# Shaping an antibody Fv against an antibiotic biosynthesis monooxygenase

The starting design is an antibody Fv that sits across a helical stretch and a neighboring strand of an antibiotic biosynthesis monooxygenase from an uncultured delta proteobacterium. All structures and outcomes here are computed predictions, with no experimental check.

Target: MLAVSVLIEVYPEFIEQFMKAALRHANNTCAKEEGCLGFAVHRHENDPNRFFFYETYRSRKDFDDVHKVAPYLAEYNTLTAPWTKSKEILVWDGVSPDQKT

Starting design: VH: EVQLQESGPSLVKPSQTLSLTCSVTGDSVSRGAWSWIRKFPGNKLEYMGYIEASGEAYYHPSLKSRISITRDTSKNQHYLQLSSVTTEDTATYYCANATLEYWGEGTLVTVSA VL: DIVLTQSPATLSVTPGDSVSLSCRASQSIFKDLHWYQQKSHESPRLLIKYASQLLSGIPSRFSGSGSGTDFTLSINSVETEDFGMYFCQQDLVLPFTFGGGTKLEIK

The predicted pose of the binder on its target:
């Protein structure tokens, strides 16, 4: 199992547009990608400009070969890039999956 | 280990179709996304396009009218076709996975009369 | 299209020198910038993804930094096997694009 964290800061005037696009993108990703196990959108508790995506994929191949190259990801990136001040993606290997039991 | 190998002609005449094969070992073509990249004289790289695991393809807009990327999952191969070539299509052609982590060795294709 | 401009075009150094290679994007690509090495008669090799994340098996003398429009690949104490071409690549938006490359050569 692969986890992906995305930390995003948006310009204040675009928060609502960004949140709408982000929620649609999260739903679209999990609807279209069998290997998307979750795509959770979070907003920082105190800073309305800051968001955290927690994404989980069945495997690295499901992220690299399906999600990363999806045309709808590129479209989402094109739409949201002018609204975004900063974005950082980190990829995490699962060390302790919940399937121990 | 994933390995990719290009094969096809090294010389193509103008107006013909360039056809290349990428043979994949160590992974299944049906489960991945696979791309073609070319390197022109002068070291300029161009991401030509890719085919998704679903079988859908994306093409660079400048090539859209001339390019086809397909696959044969039973042979574990994917293919590039570039029609109506000119001398400007002379390049080293690489196949790779779509995120460019695994590359083939590359094959020089010269378009010349 | 996002244009990636690499500088310098050529960097001549002696083994043991430390170097920095620049990649500048025509618009913000955040951290969606990846670095490749291509030695003579070889295919490109991915070194760093997402600006700073070193791939497994790549020597720790390689590092990456930057975000937005300005990115740097650093090599601390160049070794003889490090000479070759270095390319940056963005995958934020289609079409995916490459920089023009920096040639690292022996002085």
């Amino acid at each position: 199992m692969l986890a992906v964290s995305v930390l995003i800061e948006v310009y204040p005037e675009f928060i609502e547009q960004f949140m709408k696009a982000a929620l649609r993108h999260a739903n679209n990703t999990c609807a279209k990608e069998e290997g998307c196990l979750g795509f959770a959108v979070h907003r920082h508790e105190n800073d309305p400009n800051r968001f955290f995506f927690y994404e989980t994929y069945r495997s690295r191949k499901d992220f690299d070969d399906v999600h990363k190259v999806a045309p709808y990801l590129a479209e989402y990136n094109t739409l949201t890039a002018p609204w975004t001040k900063s974005k950082e993606i980190l990829v995490w290997d699962g060390v302790s999956p919940d399937q121990k039991t | 280990e994933v390995q990719l190998q290009e094969s096809g002609p090294s010389l193509v005449k103008p107006s013909q179709t360039l056809s290349l094969t990428c043979s994949v070992t160590g992974d299944s073509v049906s489960r991945g996304a696979w791309s073609w990249i070319r390197k022109f004289p002068g070291n300029k790289l161009e991401y030509m396009g890719y085919i998704e695991a679903s079988g859908e393809a994306y093409y660079h807009p400048s090539l859209k009218s001339r390019i086809s990327i397909t696959r044969d999952t039973s042979k574990n191969q994917h293919y590039l076709q570039l029609s109506s070539v000119t001398t400007e299509d002379t390049a080293t052609y690489y196949c790779a996975n779509a995120t460019l982590e695994y590359w083939g060795e590359g094959t020089l294709v010269t378009v010349s009369a | 299209d996002i244009v990636l401009t690499q500088s310098p075009a050529t960097l001549s150094v002696t083994p043991g020198d430390s170097v920095s290679l620049s990649c500048r994007a025509s618009q913000s690509i955040f951290k969606d910038l990846h670095w490749y090495q291509q030695k003579s008669h070889e295919s490109p090799r991915l070194l760093i993804k997402y600006a700073s994340q070193l791939l497994s098996g790549i020597p720790s003398r390689f590092s990456g930094s930057g975000s937005g429009t300005d990115f740097t690949l650093s090599i601390n104490s160049v070794e003889t096997e490090d000479f070759g071409m270095y390319f940056c690549q963005q995958d934020l938006v289609l079409p995916f694009t490459f920089g023009g490359g920096t040639k690292l050569e022996i002085k």

HC and LC mark the binder's heavy and light chains, numbered sequentially rather than by an antibody scheme. The HC mainly meets the helical surface from target K61 to V69. The LC covers the helix from target A74 to A81 and the strand ending around target I89, and also reaches target K68. Each trial is made from and compared with the current lead, initially this design.

## The first CDR loops and the target's lysines

Trial 1 combines HC G32L with LC F30D. The glycine only grazes target K61 and D65, while the phenylalanine lies against target A81, T84, S86 and K87. The variant ranks far lower, with no reliable binding pose. Trading a broad aromatic surface for a short acid is a plausible cause, though the two replacements are not separated.

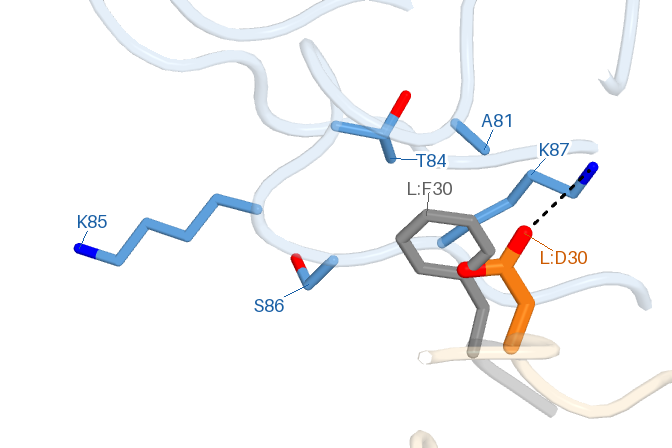
LC F30D beside target A81 and T84 through K87, with the old side chain gray, the new one orange and target residues blue. In every panel, a dashed line is a polar contact in that particular model; the text counts only contacts that most of the models share.

Trial 2 pairs HC G32R, at the same glycine, with LC D32S, where the aspartate forms a salt bridge with target K87. This ranks lower. The arginine rests against target K61 and D65 and pairs with target D62, but brings its positive charge near that of K61. The serine holds no steady contact, so losing the link to target K87 may outweigh anything the arginine adds.

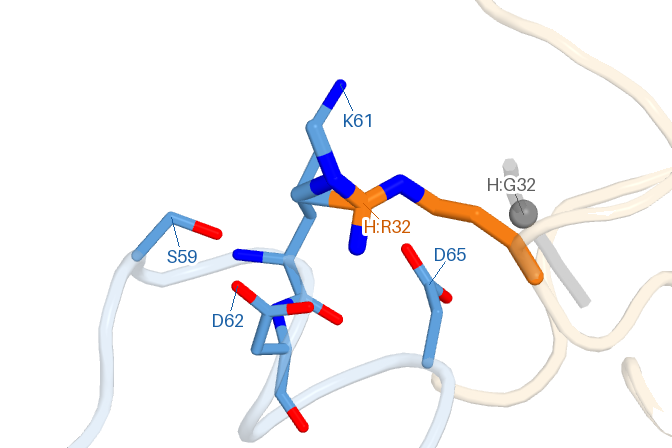
HC G32R with target S59, K61, D62 and D65.

Trial 3 makes LC D91Q, replacing the salt-bridge partner of target K68. It too ranks lower. The glutamine merely brushes target V69, HC A33 loses contact with target D65, and LC K31 loses its packing and salt bridge with target E88. The longer, neutral side chain seems to disturb how both chains sit.

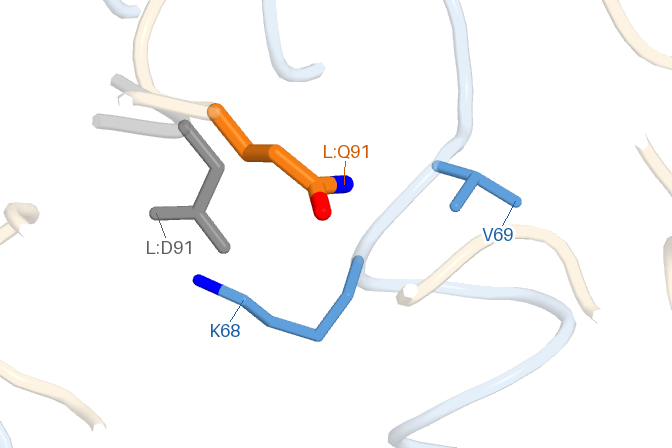
LC D91Q with target K68 and V69.

In trial 4, LC Y50F accompanies LC L92R. The tyrosine leans on target I89, and the leucine meets target N77 through packing and a backbone hydrogen bond. The pair ranks far lower and cannot be placed with confidence. The missing hydroxyl, the long new cation or both could be responsible.

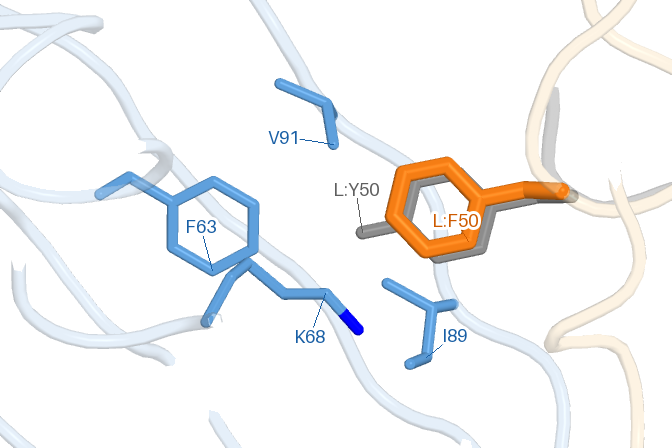
LC Y50F, overlaid on the earlier design's pose, with target F63, K68, I89 and V91.

Trial 5 takes LC D32S alone, again replacing the partner of target K87. The result ranks far lower. Serine makes no lasting contact, and LC K31 stops packing against target E88. Serine is probably too short to engage the lysine. The milder drop in trial 2 suggests that HC G32R partly compensates there.

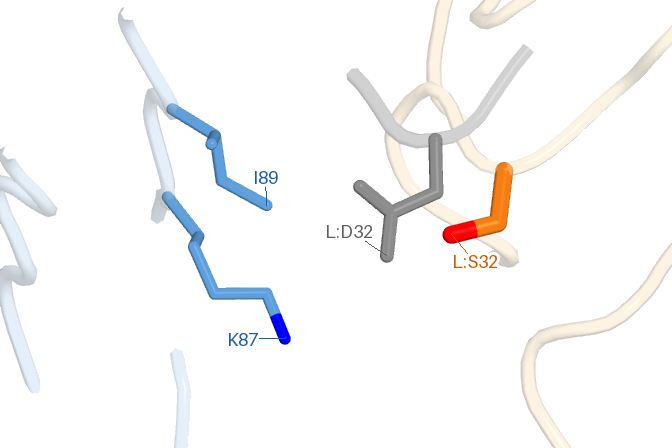
LC D32S with target K87 and I89.

## The surfaces around target V69 and N77

Trial 6 joins HC Y50K to LC D91N. The tyrosine covers target V69 and hydrogen-bonds to its backbone, while the aspartate pairs with target K68. This design ranks far lower, and its pose is uncertain. Removing a ring and an acid while adding a cation plausibly suits this lysine-rich site poorly.

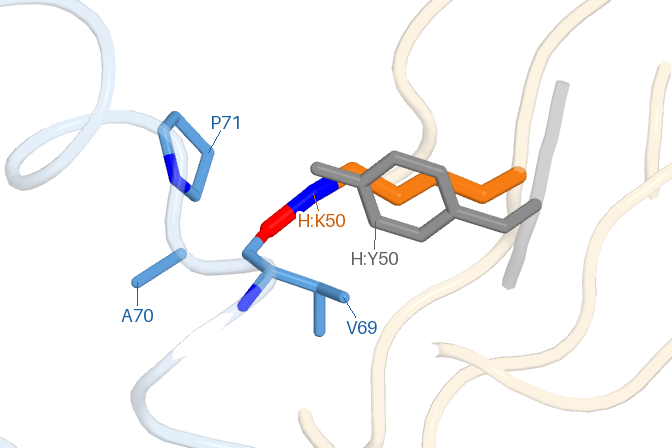
HC Y50K with target V69, A70 and P71.

Trial 7 is HC A33N, at an alanine tucked against target D65. It ranks far lower, leaving no dependable pose. The position may lack room for a larger, polar side chain.

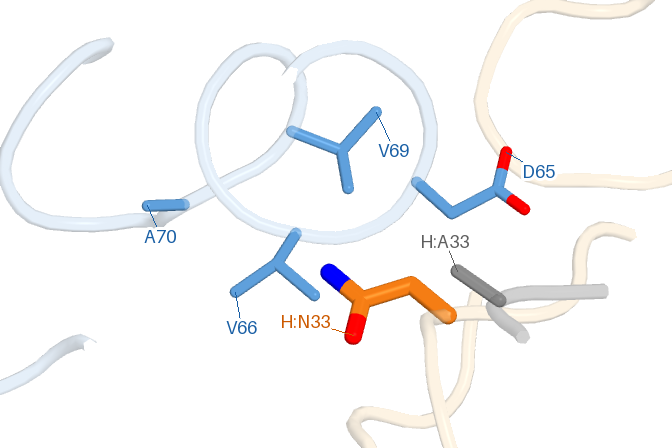
HC A33N with target D65, V66, V69 and A70.

Trial 8 introduces HC D27W and LC F30W. The aspartate forms a salt bridge with target K61 but lies near the like-charged target D65; the phenylalanine covers the patch from target A81 to K87. The variant ranks far lower, without a convincing placement. Either the lost charge pair or a poor fit of the bulky indoles could explain it.

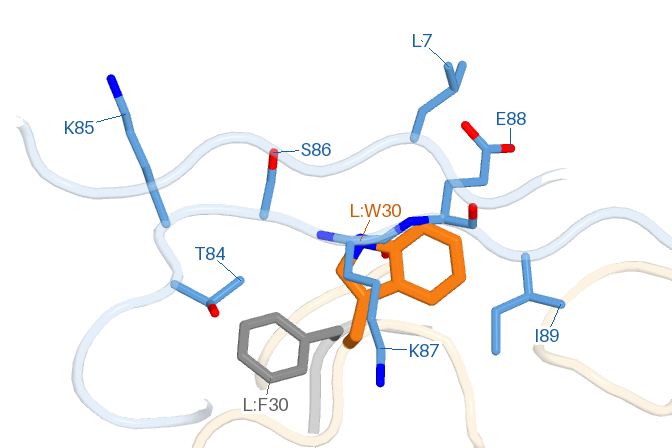
LC F30W, overlaid on the earlier design's pose, with target L7 and T84 through I89.

In trial 9, HC A98V changes an alanine resting on target V69, and LC L92N changes the leucine against target N77. Together they rank far lower, and no clear pose emerges. Valine's branch may crowd a close contact, while asparagine offers less nonpolar surface than leucine.

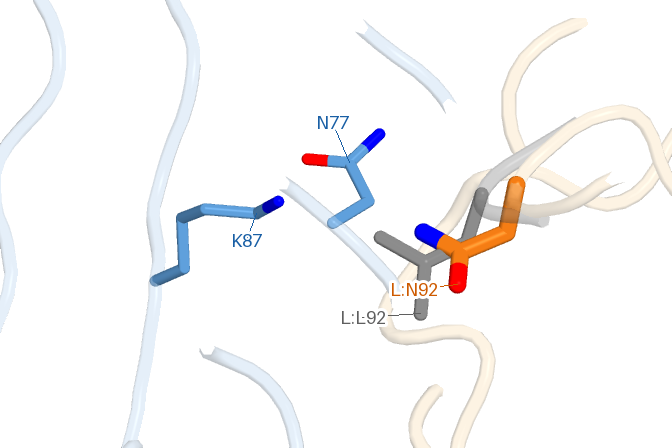
LC L92N with target N77 and K87.

Trial 10 makes HC Y50S and LC Y50S, at the tyrosines touching target V69 and I89 respectively. It ranks far lower, with the Fv's position unresolved. Serine keeps a hydroxyl but probably cannot supply a tyrosine's reach or packing surface. Which loss matters more is unknown.

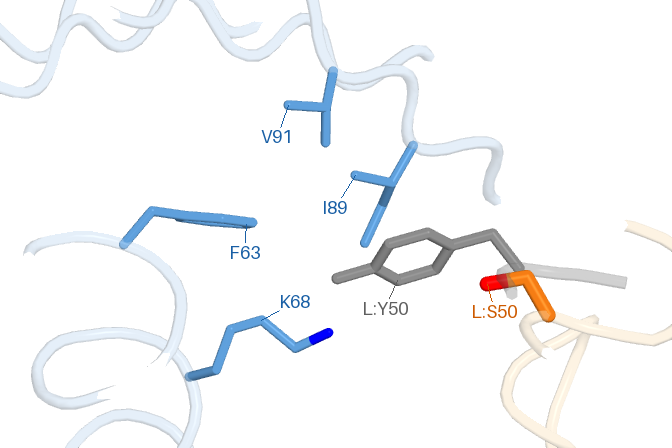
LC Y50S with target F63, K68, I89 and V91.

Trial 11 changes only the leucine against target N77, through LC L92Y. This ranks far lower and yields no trustworthy pose. A rigid aromatic ring may be the wrong shape for a spot that accommodates leucine.

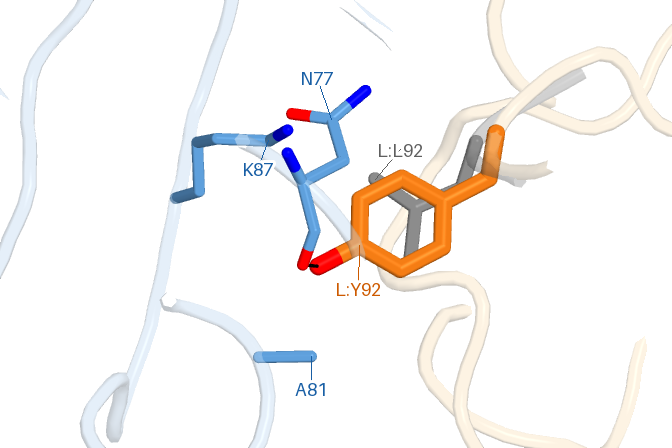
LC L92Y with target N77, A81 and K87.

## The helix around target D64 and the strand at target K87

Trial 12 makes HC T99I, at a CDR-H3 threonine lying against target D64. The variant ranks higher and becomes the current lead, so HC I99 carries forward. Isoleucine touches the same aspartate, and the contacts alone do not explain the gain. It keeps threonine's branching while adding nonpolar surface, which may improve the fit.

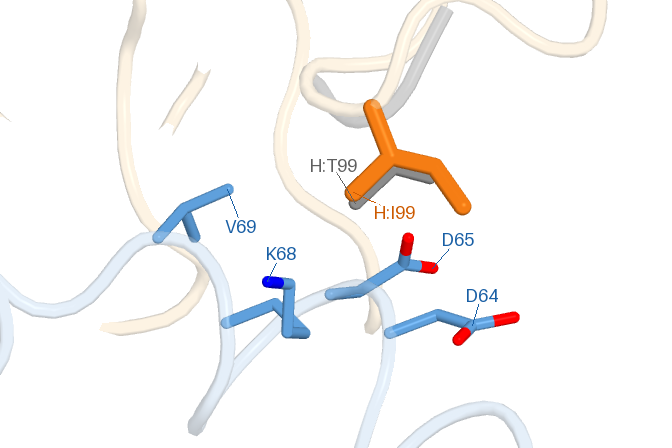
HC T99I with target D64, D65, K68 and V69.

Trial 13 applies LC D32G, removing the side chain paired with target K87. Against the current lead it ranks far lower, with no reliable pose. Like serine, glycine presumably cannot reach the lysine, and it may also loosen the loop.

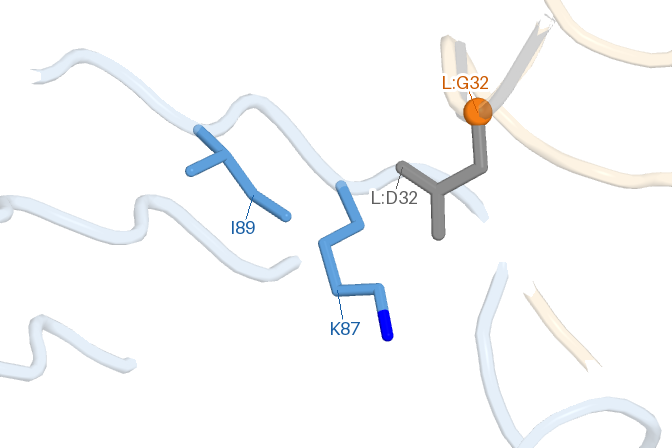
LC D32G with target K87 and I89.

Trial 14 combines HC D27R, at the partner of target K61, with HC A33N, at the alanine against target D65. The combination ranks far lower and has no settled placement. HC A33N could suffice, given trial 7, although arginine facing a lysine may add repulsion.

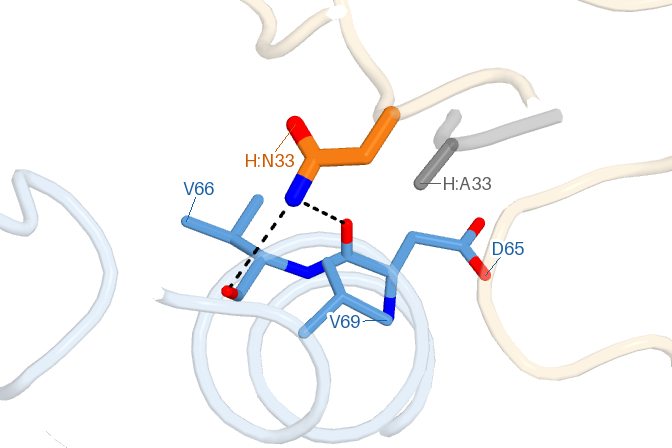
HC A33N with target D65, V66 and V69.

Trial 15 brings together LC Y50R and LC L92S. In the current lead, the tyrosine hydrogen-bonds to target K68 as well as touching target I89, and the leucine still meets target N77. This ranks far lower, its pose again uncertain. Arginine would put positive charge near a lysine and serine would give up packing, so either may contribute.

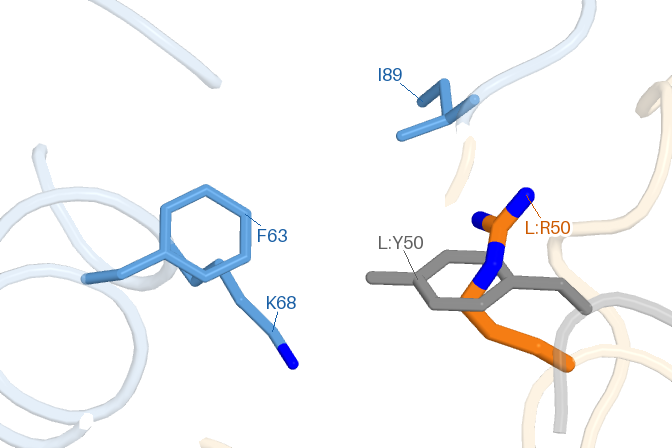
LC Y50R with target F63, K68 and I89.

## CDR-H2, CDR-H1 and the region around target V66

Trial 16 pairs HC A53P, at an alanine with no steady target contact, with LC D91R, at the partner of target K68. It ranks lower. Proline now touches target V66 and HC Y58 reaches target P71, but the arginine finds no stable partner. LC K31 also loses its packing against target E88, and LC D32 its salt bridge with target K87. The charge reversal plausibly costs the LC more than the HC gains.

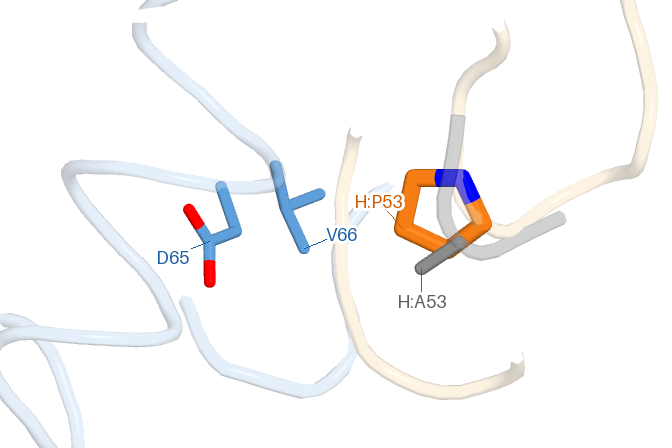
HC A53P with target D65 and V66.

Trial 17 makes HC E52Q and LC D32Q. The glutamate rests against target P71, and the aspartate pairs with target K87. This variant ranks higher, and both replacements enter the current lead. HC Q52 only skims target V69, A70 and P71, while LC Q32 hydrogen-bonds to target K87 and packs against target I89. Target K68 gains contact with HC I99 but loses its salt bridge with LC D91.

A negative charge at LC 32 thus appears dispensable here, provided the side chain still reaches the lysine. The gain cannot be assigned to either replacement alone.

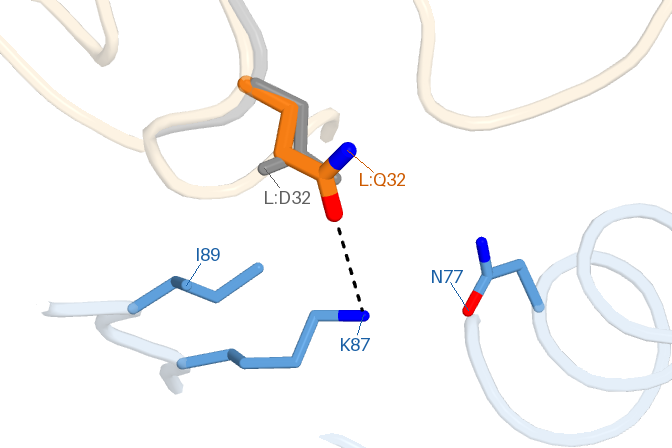
LC D32Q with target N77, K87 and I89.

Trial 18 combines HC G32Y, at the glycine grazing target K61 and D65, with LC V93L, at a valine against target N77 and T78. The pair ranks higher, and both are kept. Leucine retains the valine's partners, while tyrosine spreads across target K61, D65 and V66. HC D27 adds packing against target K61, HC N97 gains a hydrogen bond to target D65, and HC A33 trades its packing there for a backbone-to-backbone hydrogen bond. The ring may help seat the HC on the helix, though the leucine could contribute too.

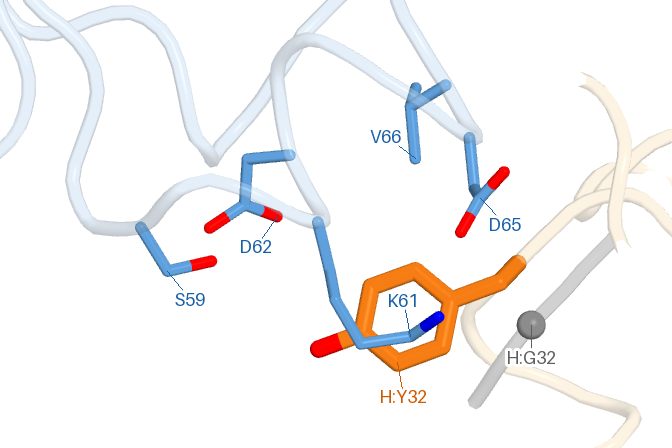
HC G32Y with target S59, K61, D62, D65 and V66.

## The interface as a whole

The design from trial 18 is the best overall. It carries HC G32Y, E52Q and T99I with LC D32Q and V93L, ranks far higher than the start, and has a confidently predicted interface in which LC D91 again pairs with target K68.

Final design: VH: EVQLQESGPSLVKPSQTLSLTCSVTGDSVSRYAWSWIRKFPGNKLEYMGYIQASGEAYYHPSLKSRISITRDTSKNQHYLQLSSVTTEDTATYYCANAILEYWGEGTLVTVSA VL: DIVLTQSPATLSVTPGDSVSLSCRASQSIFKQLHWYQQKSHESPRLLIKYASQLLSGIPSRFSGSGSGTDFTLSINSVETEDFGMYFCQQDLLLPFTFGGGTKLEIK

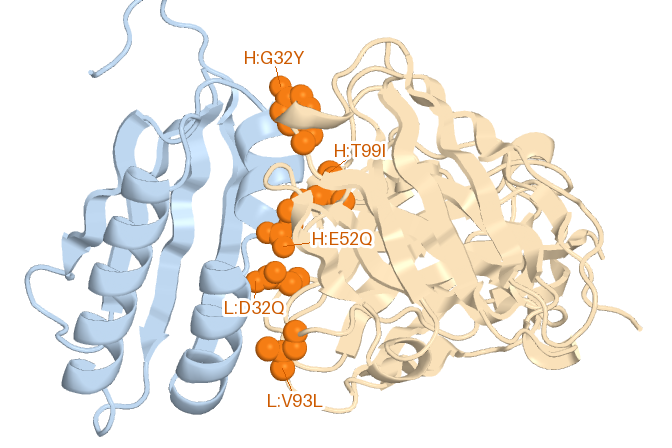
The whole final complex, with the target pale blue, the binder pale orange and side chains that differ from the start as orange spheres.

Along target K61 to V69, the predictions favor broad packing beside small, closely fitted residues. That means tyrosines at HC 32 and 50, isoleucine at HC 99, and alanines at HC 33 and 98, whose backbones hydrogen-bond with target D65. Aspartates at HC 27 and LC 91 complement target K61 and K68.

Across target A74 to I89, they favor leucines at LC 92 to 94 on the helix, with LC F30 and LC Y50 against the strand. LC K31 pairs with target E88, and LC Q53 hydrogen-bonds to the backbone of target I89. LC 32 needs a polar side chain that reaches target K87, such as glutamine or aspartate.

The clearest predicted penalties come from serine or glycine at LC 32, asparagine at HC 33, tyrosine at LC 92 and, less severely, glutamine at LC 91. The predictions also discourage replacing LC F30, HC Y50 or LC Y50, though that evidence comes only from paired replacements.